Engineer: The site on the transcriptional repressor SdpR, from Actinomycetes, is mostly helical, with greasy side chains lying among charged ones. A binder has to cover the former without stranding the latter away from water or a partner.

The target sequence is: MDGARAIADPVRREILALVRTSPLPAGTIAAHFSISRPAVSKHLRVLIECGVVEATSAGRQRIYSLRTEPLVDVAAYLERLLSPSLAMHLDALETEVARARRERRAEPASVSIIEGESA

The starting minibinder is: MSEEELKKEFKEKLEYLAKALAIDIVEALKELGVISKKLADEAIKFIKKFKKVFEEAWEIFKDSPLSKSEMKLLKKLISNLRLFMEELEEN

Modelled complex:
């Protein structure tokens, strides 16, 4: 999922937040980071390859803007995760795991053996 | 499958899904205006419960030997991890 790859890196997430506010040239984007300008350019290339950033010409500058289409696919995935079916499965599993954990902590076999030996 | 093979599958699938279900990604989607605050809050709540349930289950399974009932639960949880992975991979 190209949208997920795009936002997996914290630097790329910050770049997207910047260009969401307004389209920006690369120099303005790079000025927000302590990493090198070539490293920022590499992140921009990844974002373009993922389809979440578009570069267009404005005079002599390339302007980078946000494209949300691949991110909509990630959002659609999140909505499917929240389906009633998966939510019901998770709730049932929570109950079963909580019970099993209480039973393992309360297993008296080791403790009973120790107590019997002291008698 | 052996107890050790099942534990390996459980841990591998849990690690994969925990990375894929990152709260930071949901927050980024909200900040970018791609998802609503309501959807983000619901997703974060689900992700937190998912991680809690499966990490608590790992606390049971990491200590061998497993009882017959614990082995049955492990197999059930693996089946559910596979289900969650299928939903992730389908779109």
């Amino acid at each position: 999922m190209d949208g997920a790859r795009a936002i997996a890196d914290p630097v790329r997430r910050e770049i997207l937040a910047l260009v969401r506010t307004s389209p920006l040239p690369a120099g303005t984007i790079a000025a927000h980071f302590s990493i090198s300008r070539p490293a920022v350019s590499k992140h921009l290339r990844v974002l373009i390859e993922c389809g979440v950033v578009e570069a267009t010409s404005a005079g002599r500058q390339r302007i980078y803007s946000l494209r949300t289409e691949p991110l909509v696919d990630v959002a659609a995935y999140l909505e499917r995760l929240l389906s009633p079916s998966l939510a019901m499965h998770l709730d049932a599993l929570e109950t079963e795991v909580a019970r099993a954990r209480r039973e393992r902590r309360a297993e008296p076999a080791s403790v009973s053996i120790i107590e019997g030996e002291s008698a | 499958m052996s107890e050790e093979e099942l534990k390996k599958e459980f841990k591998e699938k849990l690690e994969y899904l925990a990375k894929a279900l990152a709260i930071d990604i949901v927050e980024a989607l909200k900040e970018l205006g791609v998802i609503s605050k309501k959807l983000a809050d619901e997703a974060i709540k689900f992700i937190k419960k998912f991680k809690k349930v499966f990490e608590e289950a790992w606390e049971i399974f990491k200590d061998s030997p497993l009882s017959k009932s614990e082995m049955k639960l492990l197999k059930k949880l693996i089946s559910n991890l596979r289900l969650f992975m299928e939903e992730l991979e389908e779109n």

Analyst: The structures and every shift in binding come from computation, not measurement. Each variant is compared with the baseline, the best design so far. I mark target residues as such; all others belong to the binder.

Engineer: I'm worried that Leu39 to Asn, Ile60 to Ala, Asp63 to Glu and Glu90 to Asp might wreck binding. Should I be?

Analyst: No, predicted binding stays about the same, so the baseline stands. Asn39 keeps leucine's neighbours, target Glu79 and Leu82, and adds a hydrogen bond to that glutamate. The smaller Ala60 loses target Ala100 but gains a backbone hydrogen bond to target Arg104. Position 63 keeps its own bond to that arginine, and position 90 still has no stable partner.

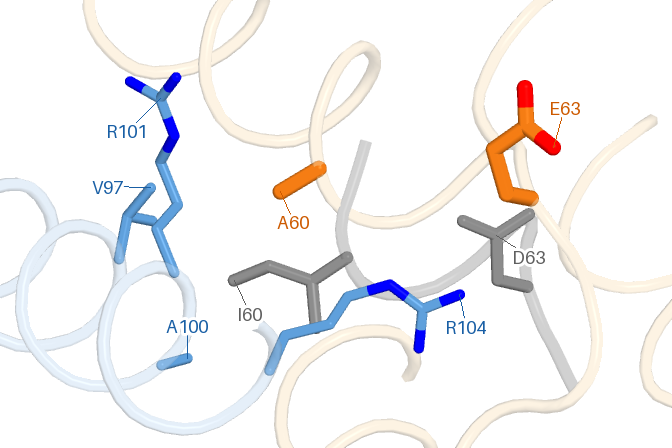
Ile60 to Ala and Asp63 to Glu near target Ala100, Arg101 and Arg104, with old side chains gray, new ones orange and target residues blue. Only one of the repeated predictions is pictured each time, with dashes for its possible hydrogen bonds; the text follows the consensus of the predictions, so the two can differ.

Engineer: What is the expected binding outcome of Glu31 to Asp?

Analyst: Probably unchanged binding, and the mutation is dropped. Either residue bonds to target Arg20 through the backbone, which may be why side-chain length matters little.

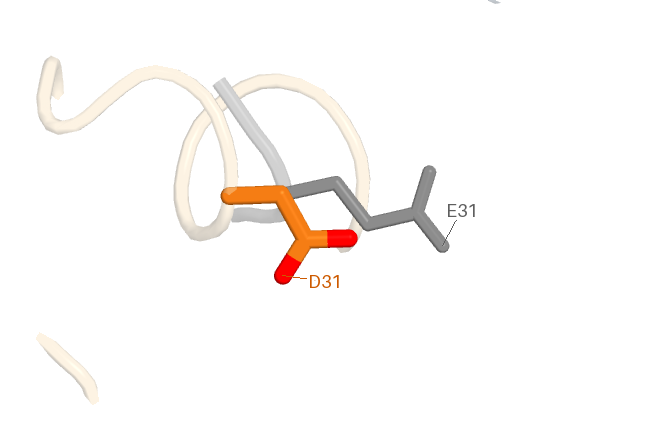
Glu31 to Asp, with no target residue near enough to draw.

Engineer: If we swap in Asp63 to Asn, Leu83 to Lys, Glu87 to Lys and Glu90 to Lys, does the binder hold on any differently?

Analyst: Not really; the modelled hold is similar and the baseline stays. Position 87 trades its salt bridge with target Arg80 for a backbone hydrogen bond, and Asn63 loses the bond to target Arg104. Lys83 makes no lasting contact, while Lys90 reaches target Tyr77, perhaps offsetting the losses.

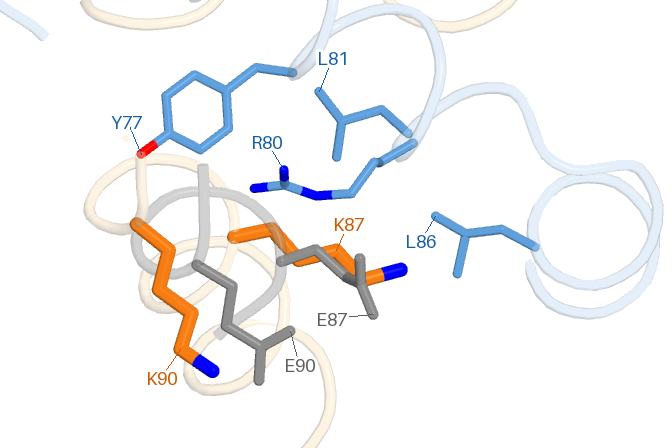
Glu87 to Lys and Glu90 to Lys beside target Tyr77 and Arg80.

Engineer: Should I worry about Ile25 to Thr, Pro65 to Asn and Glu87 to Arg?

Analyst: No, they are predicted to leave binding alone, and none is kept. Thr25 still rests against target Ile7. Arg87 gives up the salt bridge to target Arg80 and lies against target Leu86. In the loop, Ser64 takes over hydrogen bonding to target Arg104 from position 65.

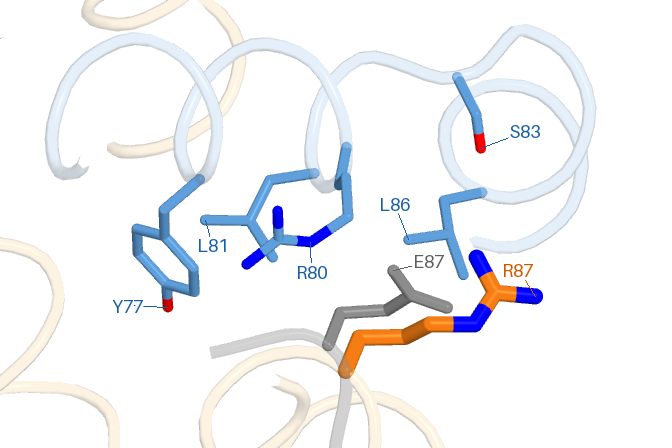
Glu87 to Arg near target Arg80 and Leu86.

Engineer: What should we expect from Leu73 to Asn, Phe84 to Lys and Leu88 to Phe?

Analyst: Little predicted change, so we keep the baseline. Phe88 extends beyond target Tyr77 to target Met1, Asp73 and Val74, and Lys84 hydrogen bonds to target Ser83. Asn73 gains a hydrogen bond to target Glu96 but loses leucine's contact with target Val97. The gains and losses may cancel.

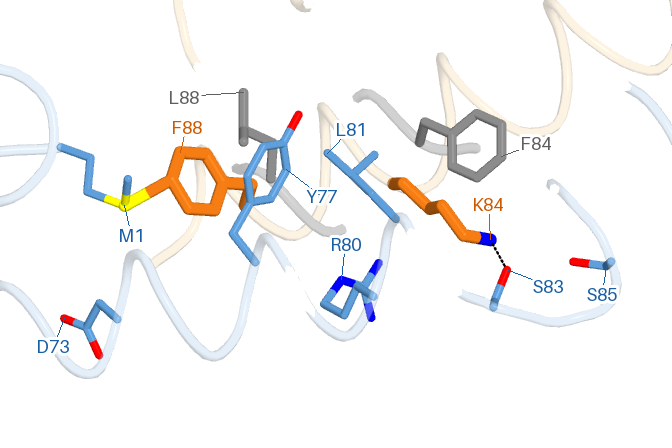
Phe84 to Lys and Leu88 to Phe near target Met1, Tyr77 and Ser83, with the old binder overlaid on the new pose.

Engineer: Does Ile25 to Gln change the binder's hold?

Analyst: Yes, it is predicted to hold better, and this becomes the baseline. Isoleucine touches target Ile7, whereas glutamine touches both target Ile7 and Ala8. Its longer side chain plausibly covers more surface while its amide tolerates water. The earlier threonine reaches only target Ile7, suggesting that length matters more than polarity alone.

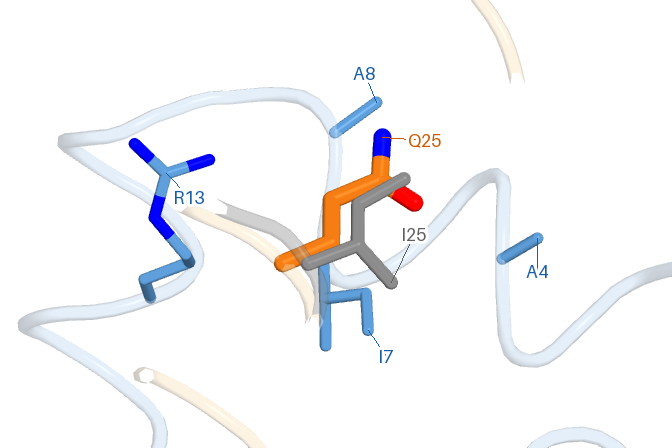
Ile25 to Gln beside target Ala4, Ile7, Ala8 and Arg13.

Engineer: Could Val53 to Ile spoil binding?

Analyst: No, computed binding is much the same, and valine stays. It already sits against target Leu90, Leu93 and Glu94. Isoleucine's extra carbon also reaches target Val97, so there seems to be room for it but little reward.

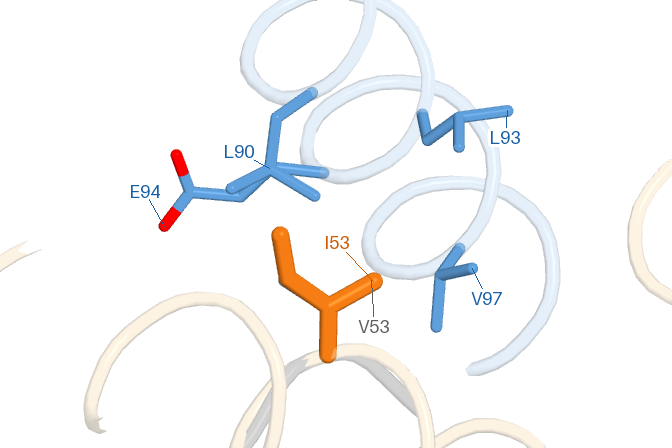
Val53 to Ile among target Leu90, Leu93, Glu94 and Val97.

Engineer: What is the likely outcome of Glu42 to Met, Phe50 to Val, Pro65 to Met and Lys76 to Met?

Analyst: Binding is expected to stay level, so the baseline remains. Met42 and Val50 turn glancing contacts with target Leu82 and Leu90, respectively, into closer ones. Met76 still lies along target Leu93 and Glu96 but, being neutral, forfeits the salt bridge. Added nonpolar contact may balance that loss. Ser64 again replaces position 65 in bonding to target Arg104.

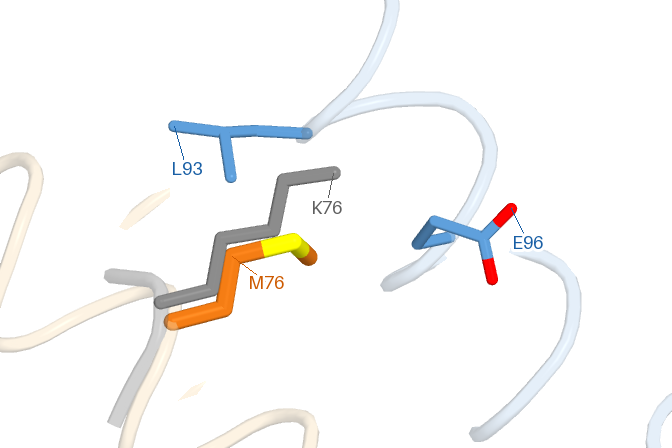
Lys76 to Met beside target Leu93 and Glu96.

Engineer: With Lys49 to Glu, Val53 to Arg and Asn80 to Lys, does the binder hold on differently?

Analyst: Yes, its predicted hold is far weaker, and the variant is discarded. Lys49 forms salt bridges with target Asp91 and Glu94; glutamate removes both and puts a negative charge near the latter. Arg53 pairs with target Glu94 instead, but positions 53 and 80 both lose target Leu93. Repulsion and lost packing are each plausible causes, and this variant cannot separate them.

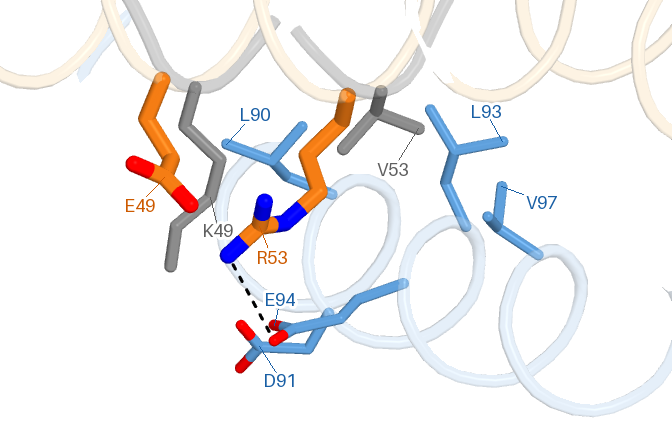
Val53 to Arg and Lys49 to Glu facing target Asp91, Leu93 and Glu94.

Engineer: Should I be concerned about Leu32 to Ala?

Analyst: Yes, binding is predicted to worsen sharply, so leucine stays. It nestles against target Leu16 and Arg20, with a backbone hydrogen bond to the arginine. Alanine merely grazes that arginine. This lone mutation pins the loss on position 32, probably because a methyl group cannot fill the space that leucine occupies.

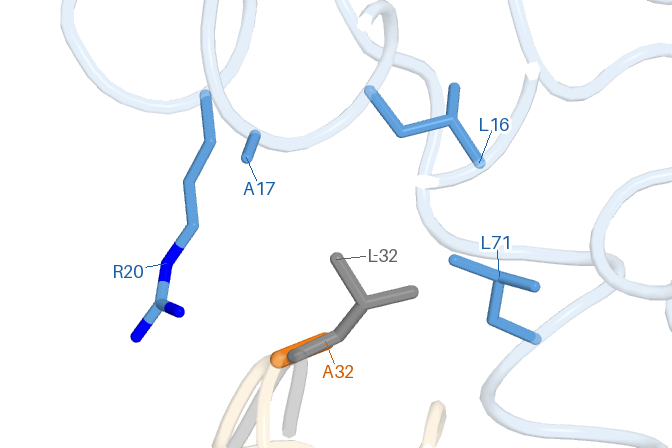
Leu32 to Ala near target Leu16, Ala17, Arg20 and Leu71.

Engineer: What is expected of Phe84 to Val?

Analyst: Probably no change in computed binding, and the baseline stands. The ring contacts target Leu81 and Leu86, while valine only brushes the former. Small contact shifts elsewhere don't clearly explain why that loss costs so little.

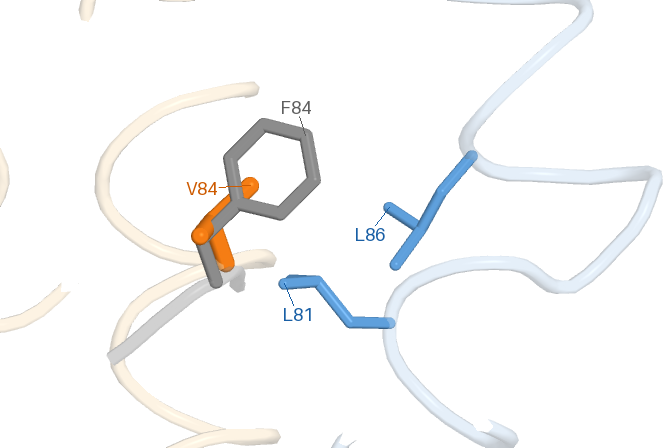
Phe84 to Val beside target Leu81 and Leu86.

Engineer: If we swap in Leu29 to Met, Leu32 to Met and Glu87 to Gln, does the grip change?

Analyst: Yes, it is predicted to weaken, so none carries forward. Met29 exchanges target Leu71 for target Leu78. Met32 picks up target Leu71 but loses the backbone bond to target Arg20, and Gln87 loses the salt bridge to target Arg80. Flexible methionines may fit less snugly than branched leucines, though no mutation is isolated here.

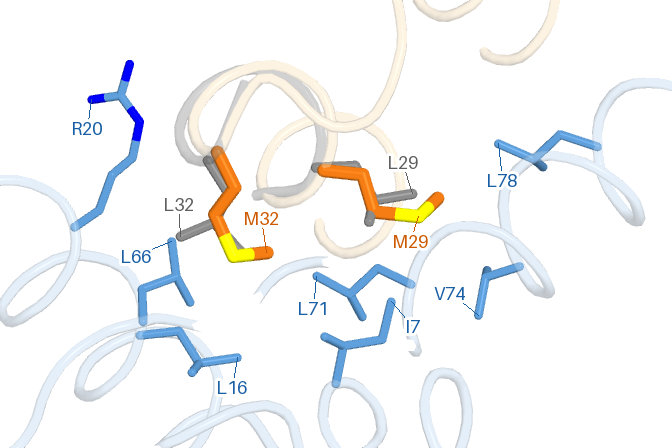
Leu32 to Met and Leu29 to Met among target Ile7, Leu16, Arg20, Leu71 and Leu78.

Engineer: I'm worried Ile60 to Phe, Leu88 to Gln and Asn91 to His might hurt binding. Should I be?

Analyst: No, modelled binding is about level, and the baseline is retained. Phe60 keeps target Ala100 and Arg101 and adds target Arg104. Gln88 still touches target Tyr77, and His91 settles against target Arg80. Evidently, extra contacts alone don't guarantee a better prediction.

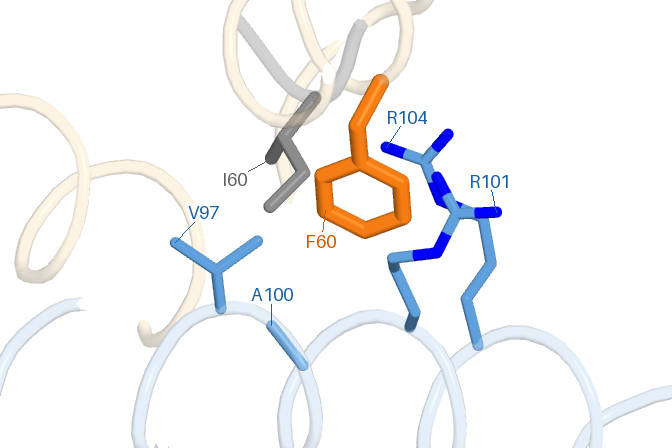
Ile60 to Phe near target Ala100, Arg101 and Arg104.

Engineer: What is the expected outcome of Ser64 to Glu, Phe84 to Val and Leu88 to Tyr?

Analyst: Improved binding is predicted, and all three enter the baseline. Glu64 lies against target Arg104, where serine has no stable contact. Val84 touches target Leu81 and makes a backbone hydrogen bond to target Tyr77, while the larger Tyr88 keeps target Tyr77 and adds target Met1. Val84 alone is neutral, so the gain presumably needs one or both other mutations, possibly in concert with it.

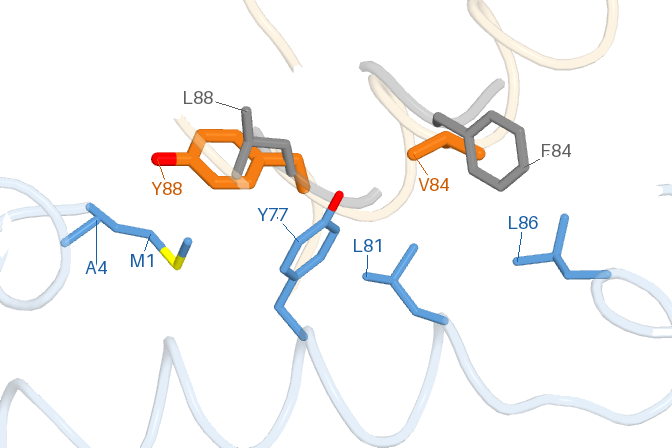
Phe84 to Val and Leu88 to Tyr near target Met1, Tyr77 and Leu81.

Engineer: Do Phe46 to Leu, Ile60 to Leu, Leu73 to Thr and Leu77 to Glu alter the hold?

Analyst: Yes, the computed hold is much poorer, and we keep the baseline. The new leucines retain their predecessors' partners, but Thr73 and Glu77 both lose target Val97, and Glu56 loses its salt bridge to target Arg101. Glu77 also puts a carboxylate against greasy target Leu93. Stripping water from a charge is costly, making that a reasonable suspect among the four.

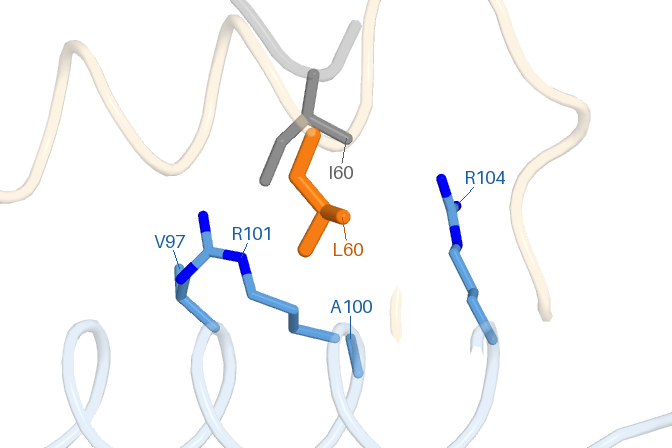
Ile60 to Leu beside target Val97, Ala100, Arg101 and Arg104.

Engineer: Is there reason to worry about Leu29 to Pro, Pro65 to Val, Asn80 to Gln and Tyr88 to His?

Analyst: Yes, predicted binding falls steeply, and the variant is dropped. Pro29 loses target Leu71, nearby Leu32 loses its backbone bond to target Arg20, and His88 loses target Met1. Proline lacks the amide hydrogen that a helix needs, so it may distort this segment, though the blame could be shared. Val65 bonding to target Arg104 through the backbone and Gln80 reaching target His89 don't make up the difference.

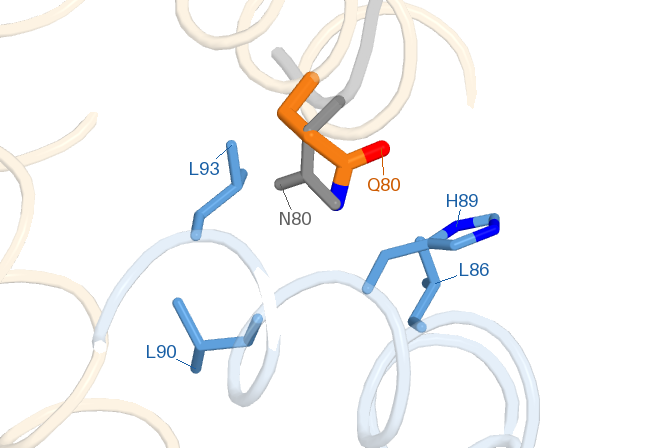
Asn80 to Gln near target Leu86, His89, Leu90 and Leu93.

Engineer: What should we expect from Ala22 to Ser, Ala28 to Thr, Lys76 to Arg and Asn80 to Phe?

Analyst: Better predicted binding, and all four are kept. Asn80 touches only target Leu93, whereas phenylalanine also covers target Leu86, His89 and Leu90, a largely nonpolar patch suited to a ring. Arg76 preserves the salt bridge with target Glu96 and adds target Leu93. Thr28 stays against target Arg13, and Ser22 has no regular partner. Burying the ring is an attractive explanation, but it isn't tested alone.

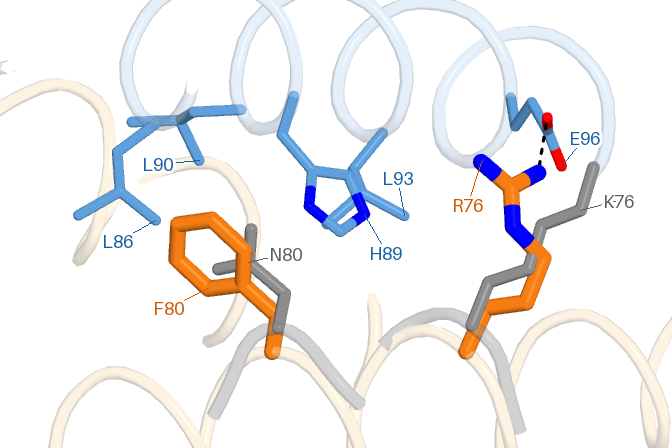
Asn80 to Phe and Lys76 to Arg against target Leu86, His89, Leu90, Leu93 and Glu96.

Engineer: Which design comes out best overall?

Analyst: That one, which is predicted to bind far better than the start. It carries Ala22 to Ser, Ile25 to Gln, Ala28 to Thr, Ser64 to Glu, Lys76 to Arg, Asn80 to Phe, Phe84 to Val and Leu88 to Tyr.

Its sequence is: MSEEELKKEFKEKLEYLAKALSIDQVETLKELGVISKKLADEAIKFIKKFKKVFEEAWEIFKDEPLSKSEMKLLKRLISFLRLVMEEYEEN

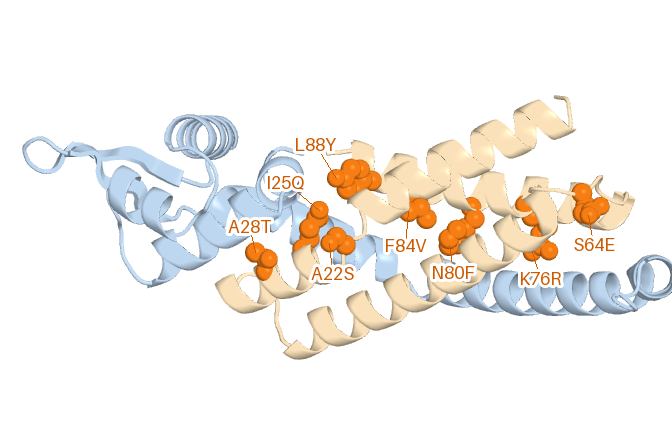
The final complex, with the target pale blue, the binder pale orange and side chains that differ from the start as orange spheres.

Engineer: So what does this target want from a binder?

Analyst: The predictions favor leucine at 32 against target Leu16 and Arg20, and glutamine at 25 over target Ile7 and Ala8; single mutations support both. Combined variants suggest keeping Leu29 and covering target Leu86 through Val97 with nonpolar side chains at 53 and 77 and a ring at 80. Alongside, they favor positive charges: Lys49 for target Asp91 and Glu94 and, less strictly, Arg76 for target Glu96. Glu64, Val84 and Tyr88 are favored as a set, while positions 60 and 87 seem fairly tolerant.

They argue against shrinking Leu32 and, less directly, against methionines at 29 and 32 together, proline in that helix, an acid at 49 facing the target's acids, or a charge at 77 pressed onto nonpolar surface.